Design review of a minibinder against a Denitratisoma DUF2242 protein

The target was a DUF2242 domain-containing protein from Denitratisoma. Its site lay mainly on beta strands, with neighbouring loops completing the surface.

Target sequence: MLPRRLLPLITCCLAAGCAAPSTPLSALSVYPKESFGADTPFEYRIKADSESACEAGRRALLSQGYQVEQKAKALIQGHKAFQPSKEHHTRLEINLVCLAAEPGAVVYANAKQTYFELKASNTSAGLSVTGMGSISMPWIASSENMIKVGEETIADGDFYHRLFALLNRHL

Starting design, a 73-residue minibinder: QNDYQKQLLKQFQEVIEEVFEEQQEQEEQDGDDDDDRRDSIRDLIPIFRFLLSRYGDDDDLEEEFERLIRRIQ

This is the structural model for those sequences.
Amino acid sequence: MLPRRLLPLITCCLAAGCAAPSTPLSALSVYPKESFGADTPFEYRIKADSESACEAGRRALLSQGYQVEQKAKALIQGHKAFQPSKEHHTRLEINLVCLAAEPGAVVYANAKQTYFELKASNTSAGLSVTGMGSISMPWIASSENMIKVGEETIADGDFYHRLFALLNRHL
Amino acid sequence: QNDYQKQLLKQFQEVIEEVFEEQQEQEEQDGDDDDDRRDSIRDLIPIFRFLLSRYGDDDDLEEEFERLIRRIQ
């Protein structure tokens, strides 16, 4: 006399959905985390002169951990690397061009994301070195296994508005 | 769209030429600056196109843009 029957029918919940996930490029994007405001993309007018505007832009990017180069007197380029997952890297590159515009200056911006995927490397690690035969060749193989899998120009106005707001704080 | 346009586009052209000039100095270091130069200028194309679309009404400026594009390809 045992009224306790039990039947855990169906644990088919494990079915489906377990397939190999392919990571879409949008999941590798990092520009949404770079916090933004909205307005007209690409262009920001400043009452300071163009040299001060680009200097402010340089300091603004440095303050956010970018590596910054001044490729020309009026051209600032910054880049920053991200690792959204173990096998994916994303590089965010920001260009600032500061032009004199009476009265003051105008800053133009363009940003790009480049997506990289980490793959197993099959480099010529068997290449023998004269004499030593250094076995540190596996080191070189692992450093060469990132491949570009895509890129995207950032057209999101919110991104540029936050960028210009940051620049303005560094005037 | 008078002197203001010309001044902005002239300044932008000077930026491009400065980047080309820097490439010649970099060649003395090693041999991979051609790709870096082209990437740097290629990344500026959207800005130049924006300036042309907003301020460009001059066929000479459009011809100069086309010449620059051919130089970086």

The target's strands offered the largely hydrophobic L75, V97, L99, V106 and Y108, the polar Q77, N95 and N110, and the charged E43, R45, K71, E93 and K112. The starting binder met them with two helices, the first contributing Y4, L8, Q11, F12, V15 and E18, and the second S40, D43, L44, P46, I47, F50, L51 and R54. All structures and outcomes here were computational predictions, and none was measured.

The first variant, D43S with Y55F, scored about level with the starting design. Binder D43 had formed a salt bridge with target K112 and a backbone hydrogen bond to N110, but sat near the like-charged E93. Serine instead hydrogen-bonded to E93, so lost attraction and relieved repulsion may have cancelled. Binder position 55 only grazed the target with either ring. Neither mutation was kept.

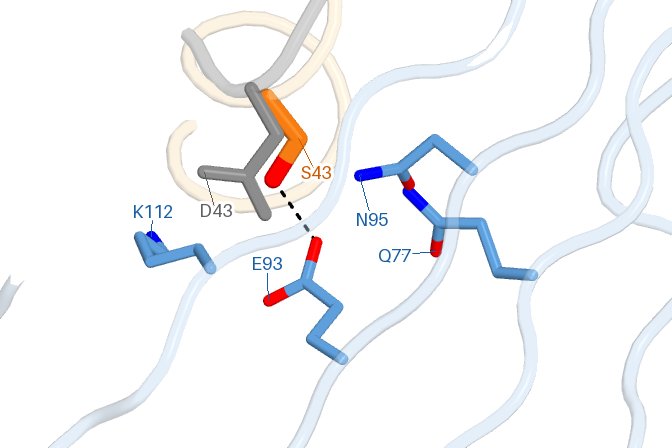
D43S near target Q77, E93, N95 and K112, with the old side chain gray, the new one orange and target residues blue. Only one of the repeated predictions is pictured each time, with dashes for its possible hydrogen bonds; the text goes by what most predictions agree on, which may be fewer bonds.

S40L with L44I, both on the second helix, scored above the starting design. Binder position 40 traded a hydrogen bond to target Q77 for packing against K71 and L75, while I44 retained the contacts with target L75 and N95. Leucine plausibly covered nonpolar surface that serine could not reach, although the mutations were not tested separately. This became the best design so far.

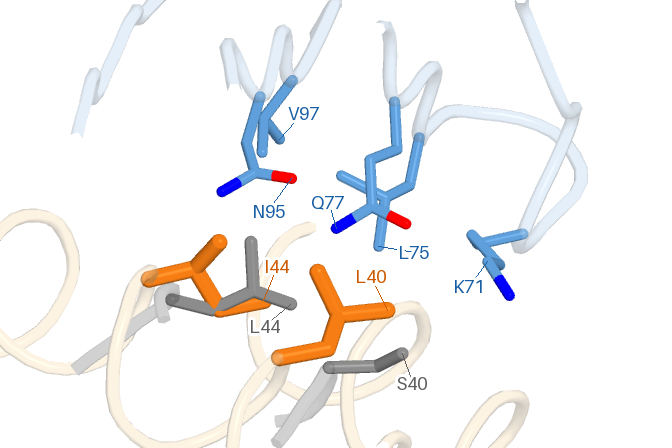
S40L and L44I near target K71, L75, Q77 and N95.

Q11L with D43N scored far below the best design so far. Binder Q11 had rested against target L99 and A100 and hydrogen-bonded to the A100 backbone, while D43 had paired with target K112. Leucine cannot make that side-chain hydrogen bond, and asparagine has no charge. Either loss may have mattered, but the variant could not be placed reliably on the target.

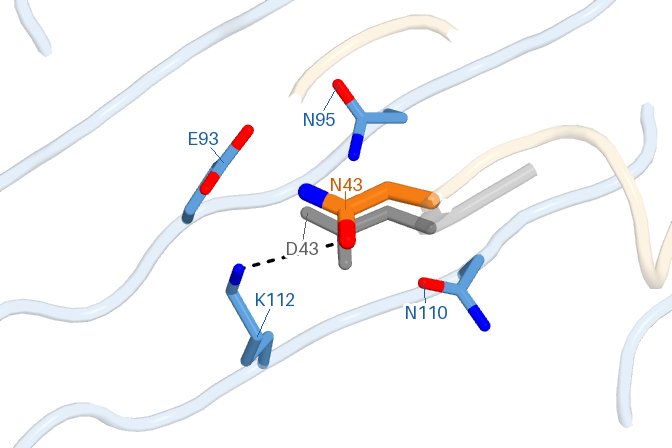
D43N near target E93, N95, N110 and K112.

Combining L8R, E18I, I47L and L51I gave a variant that scored far below the best design so far. Its binding arrangement was uncertain. Previously, binder L8 had touched target L99, E18 had bonded to the target's K73 backbone, and I47 and L51 had both met target Y108. A charge on a hydrophobic contact, a lost hydrogen bond and altered branching were all possible causes.

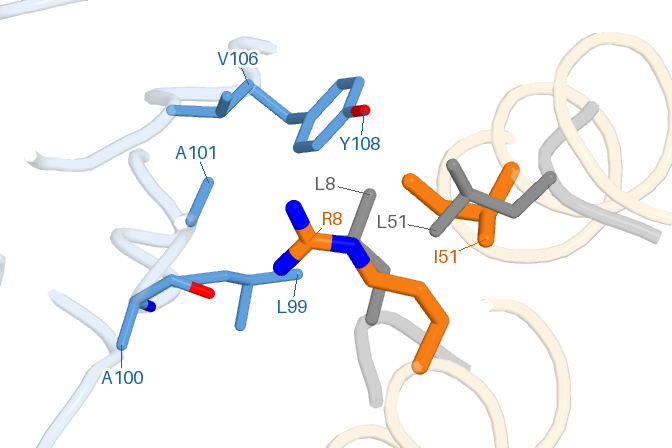
L8R and L51I, laid onto the earlier pose, near target L99, V106 and Y108.

With I47T and Y55K, the design scored far below the best so far. Binder T47 still touched target Y108, while K55 made no lasting contact. On the other helix, binder F12 lost target V97 and L99, and binder Y4 lost target A101. The more polar second helix may have disturbed how the whole binder sat.

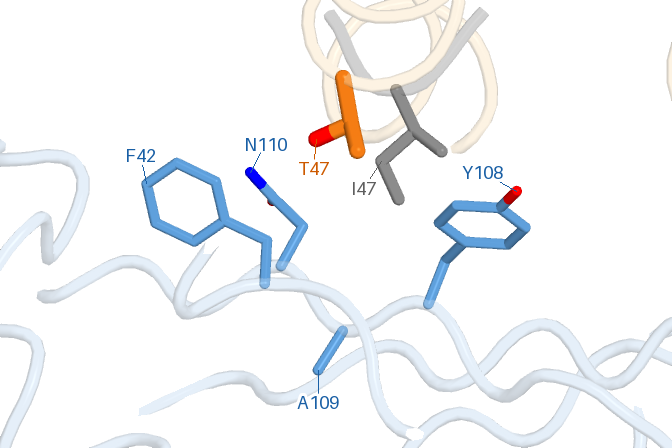
I47T near target F42, Y108, A109 and N110.

The variant carrying Q11I, D43N, I47V and Y55I scored about the same as the best design so far and was not kept. The binder shifted, bringing I11 onto target A74, V47 onto N95 and N110, and I55 onto Y108, with N43 only skimming the surface. Binder F12 and V15 lost their packing, while Y4 and Q7 reached target L99. The new contacts apparently offset the losses, so Q11 and D43 were replaceable in this arrangement.

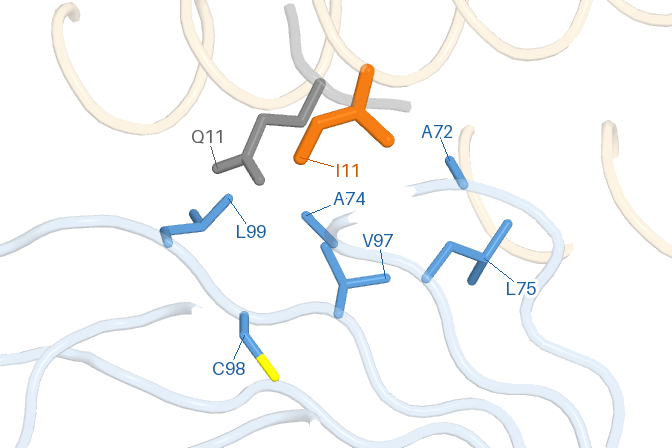
Q11I, with the old binder laid onto the new pose, near target A74, L75, V97 and L99.

D43L, I44K, L51D and R54M together scored far below the best design so far, and no dependable complex emerged. Binder I44 had lain against target L75 and N95, and binder L51 against target Y108. Burying charges there would probably be costly, because they must shed water. R54M also removed the charge that had paired with target E43.

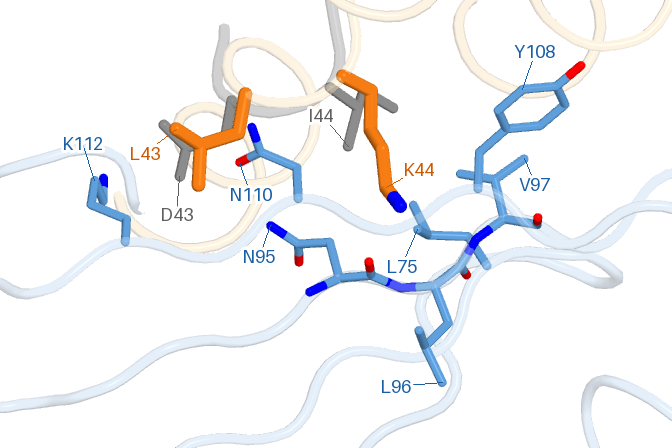
I44K and D43L, laid onto the earlier pose, near target L75, N95 and K112.

A variant with Q11I, V15M, F50H and R54A scored far below the best design so far. Binder V15 had fitted against target L75, and F50 against target T40, F42 and Y108. A longer side chain and a more polar ring may have suited those places poorly, and the polar bonds of binder Q11 and R54 were no longer possible. Without a trustworthy placement, the cause remained open.

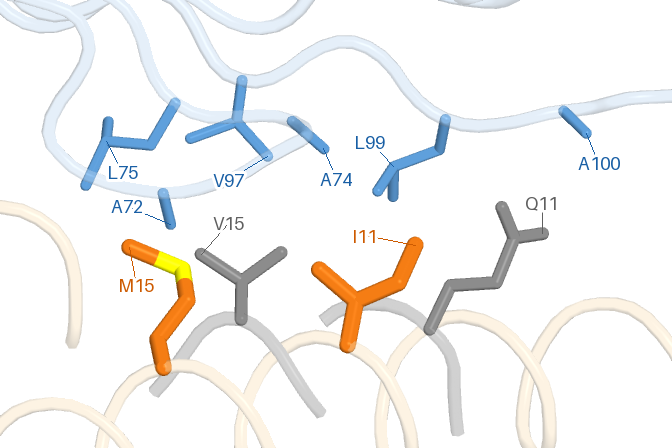
Q11I and V15M, laid onto the earlier pose, near target L75, L99 and A100.

The pair V15N and L40K scored far below the best design so far and left the binder's position unresolved. Both original residues had covered target L75, one from each helix. Polar replacements probably suited that leucine poorly, and binder K40 may also have been repelled by target K71.

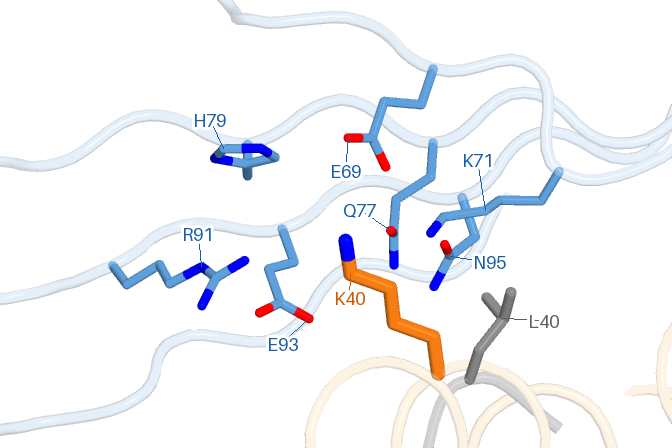
L40K, laid onto the earlier pose, near target E69, K71, Q77 and E93.

Q11N, F12L, V15A and F50D, made together, scored far below the best design so far. The three first-helix mutations shrank side chains that had covered target L75, V97, L99 and A100, while F50D put an acid where a ring had met target F42 and Y108. Reduced hydrophobic coverage was a likely explanation, though the modelled complex was too uncertain to confirm it.

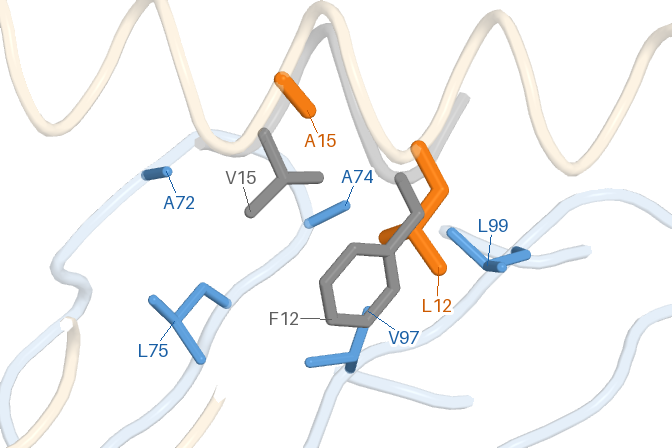
F12L and V15A, laid onto the earlier pose, near target L75, V97 and L99.

Y4E with E27L scored above the best design so far, and both were carried forward. Binder Y4, early in the first helix, had hydrogen-bonded to target R45 and touched A101. Glutamate formed a salt bridge with R45 instead. Binder position 27 had no stable contact before or after, which made the charge pair the likelier contributor, although an effect of L27 on the helix could not be excluded.

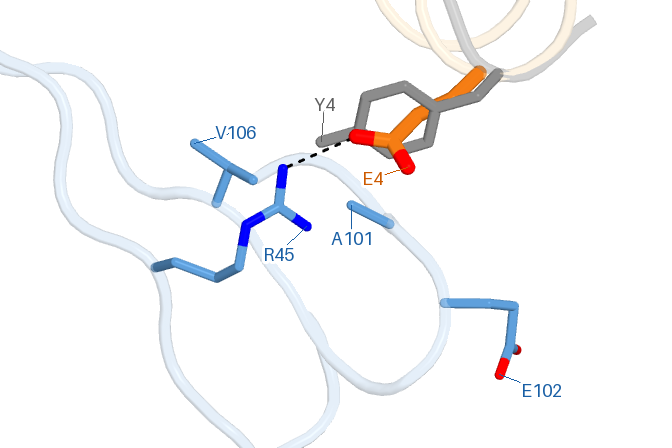
Y4E near target R45, A101, E102 and V106.

Introducing E18A and L40Q gave a variant that scored far below this new best. Binder A18 only brushed target A72 and lost the hydrogen bond to the K73 backbone. Binder Q40 still met target K71 but no longer L75. Losing the loop attachment, the hydrophobic contact or both seemed to outweigh the packing gained by binder I44 and I47.

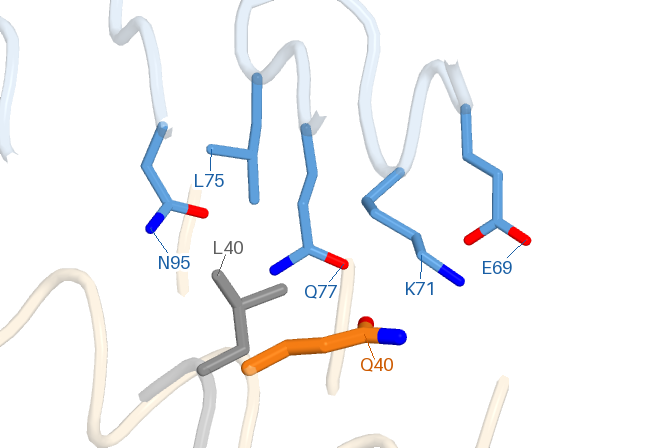
L40Q near target K71, L75, Q77 and N95.

F12L with I47D scored far below the best design so far, with no reliable docking arrangement. Binder F12 had spanned target V97 and L99, and I47 had leaned on target Y108. Leucine offered less surface than the ring, and aspartate probably paid a penalty for bringing charge into a nonpolar contact.

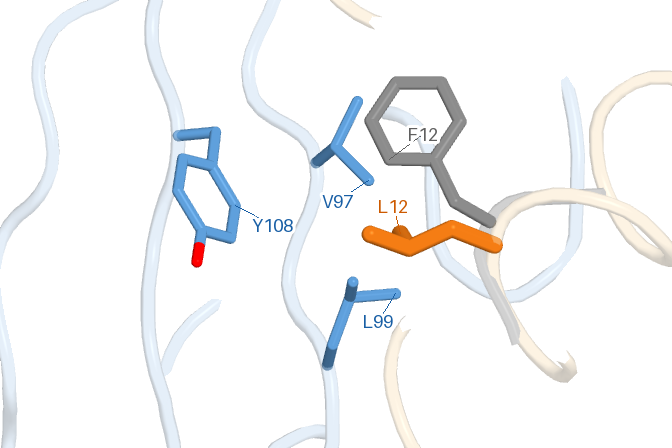
F12L, laid onto the earlier pose, near target V97, L99 and Y108.

The variant with D43R and R54N scored below the best design so far. Binder R43 still touched target K112, but as a like charge, and N54 lost the salt bridge to target E43. Binder D39 took over the pairing with K112, which apparently did not make up for the two lost bridges.

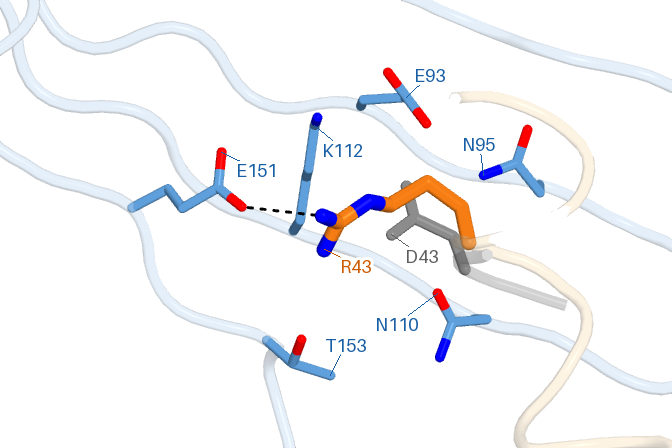
D43R near target E93, N110, K112 and E151.

E4A with I47F scored below the best design so far. The larger binder F47 reached target F42, A109 and N110 as well as Y108. However, A4 could not pair with target R45, and binder R54 lost its bridge to target E43. The extra packing seemed insufficient to replace these charge pairs.

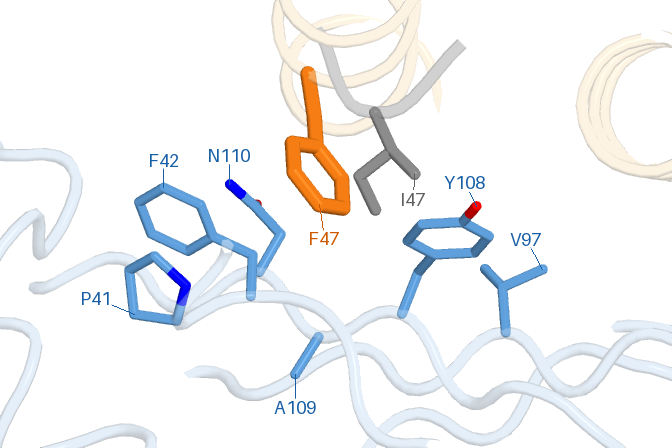
I47F near target F42, Y108, A109 and N110.

Together, Q26A, D43I, I47M and F50R scored above the best design so far, and all four were kept. Binder I43 gave up the bridge to target K112, escaped the repulsion from E93 and settled against N95. The flexible M47 reached target P41 and N110 in addition to Y108. Binder F50 had by then only grazed Y108, whereas R50 lay against target T40, and position 26 stayed off the interface. Binder D36 and D39 gained salt bridges to target K71 as L40 lost its packing. The benefit may have come from this broader refitting of the second helix, with no single mutation isolated.

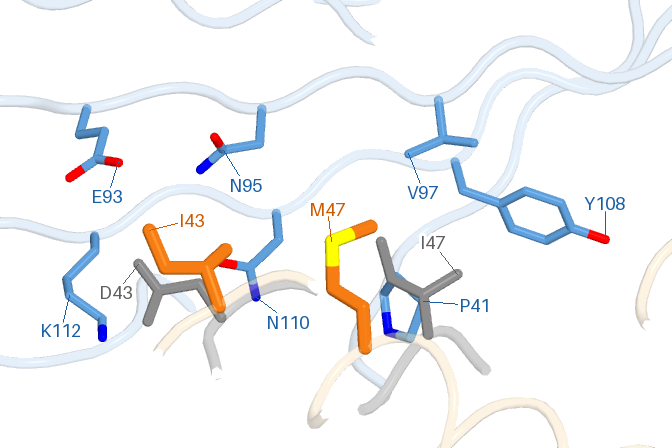
I47M and D43I near target P41, E93, N95, Y108 and N110.

K10E with Q13K scored below that design. Neither first-helix position held a steady contact before or after. On the second helix, binder D36 and D39 lost their bridges to target K71, while L40 returned to K71 and L75. Local contacts did not explain this distant change.

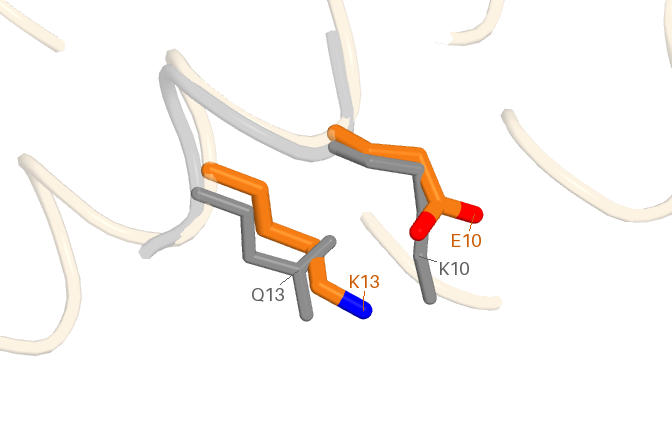
K10E and Q13K, with no target residue close enough to be drawn.

L9F with R37L scored far below the best design so far. These binder positions also lacked lasting target contacts in either form. Binder L8 lost target V106 and D39 lost its bridge to target K71, while L40 and I43 gained packing. The contacts did not account for the size of the drop.

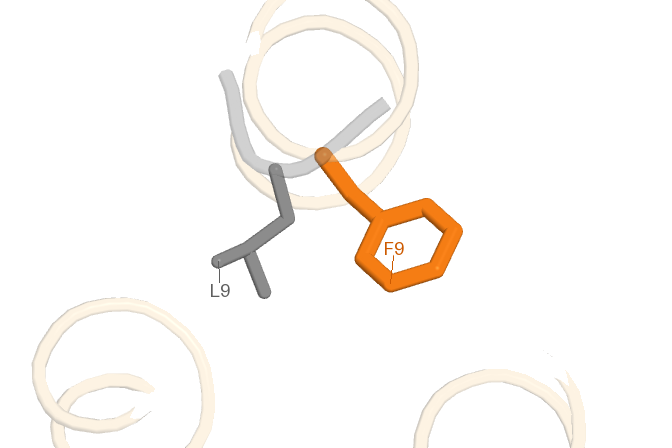
L9F, with no target residue close enough to be drawn.

The best design overall carried Y4E, Q26A, E27L, S40L, D43I, L44I, I47M and F50R. It scored far above the starting design, and its interface was predicted with confidence.

Final sequence: QNDEQKQLLKQFQEVIEEVFEEQQEALEQDGDDDDDRRDLIRIIIPMFRRLLSRYGDDDDLEEEFERLIRRIQ

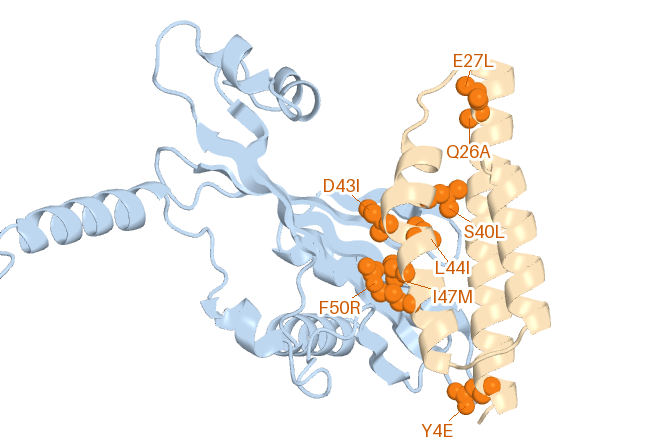
The whole final complex, with the target pale blue, the binder pale orange and side chains that differ from the start as orange spheres.

The predictions favored a hydrophobic centre built from both binder helices. On the first, L8, F12 and V15 covered target L75, V97, L99 and V106. On the second, I43 and I44 met target N95 and L75, while M47, L51 and Y55 gathered around target Y108. Around this centre, they favored complementary charges: an acid at binder position 4 for target R45, acids at 36 and 39 for target K71, and arginine at 42 for target E93. Long polar side chains at binder positions 11, 18 and 54 supplied hydrogen bonds to the target's backbone, and R50 rested against target T40.

The predictions disfavored variants that put charged or polar residues at binder positions 8, 15, 44 or 47, shrank F12, replaced L40 with lysine or glutamine, or removed the charge of E4, E18 or R54. Even mutations away from the interface could lower the result. Because every variant combined mutations, these preferences describe patterns across designs rather than proven effects of single residues.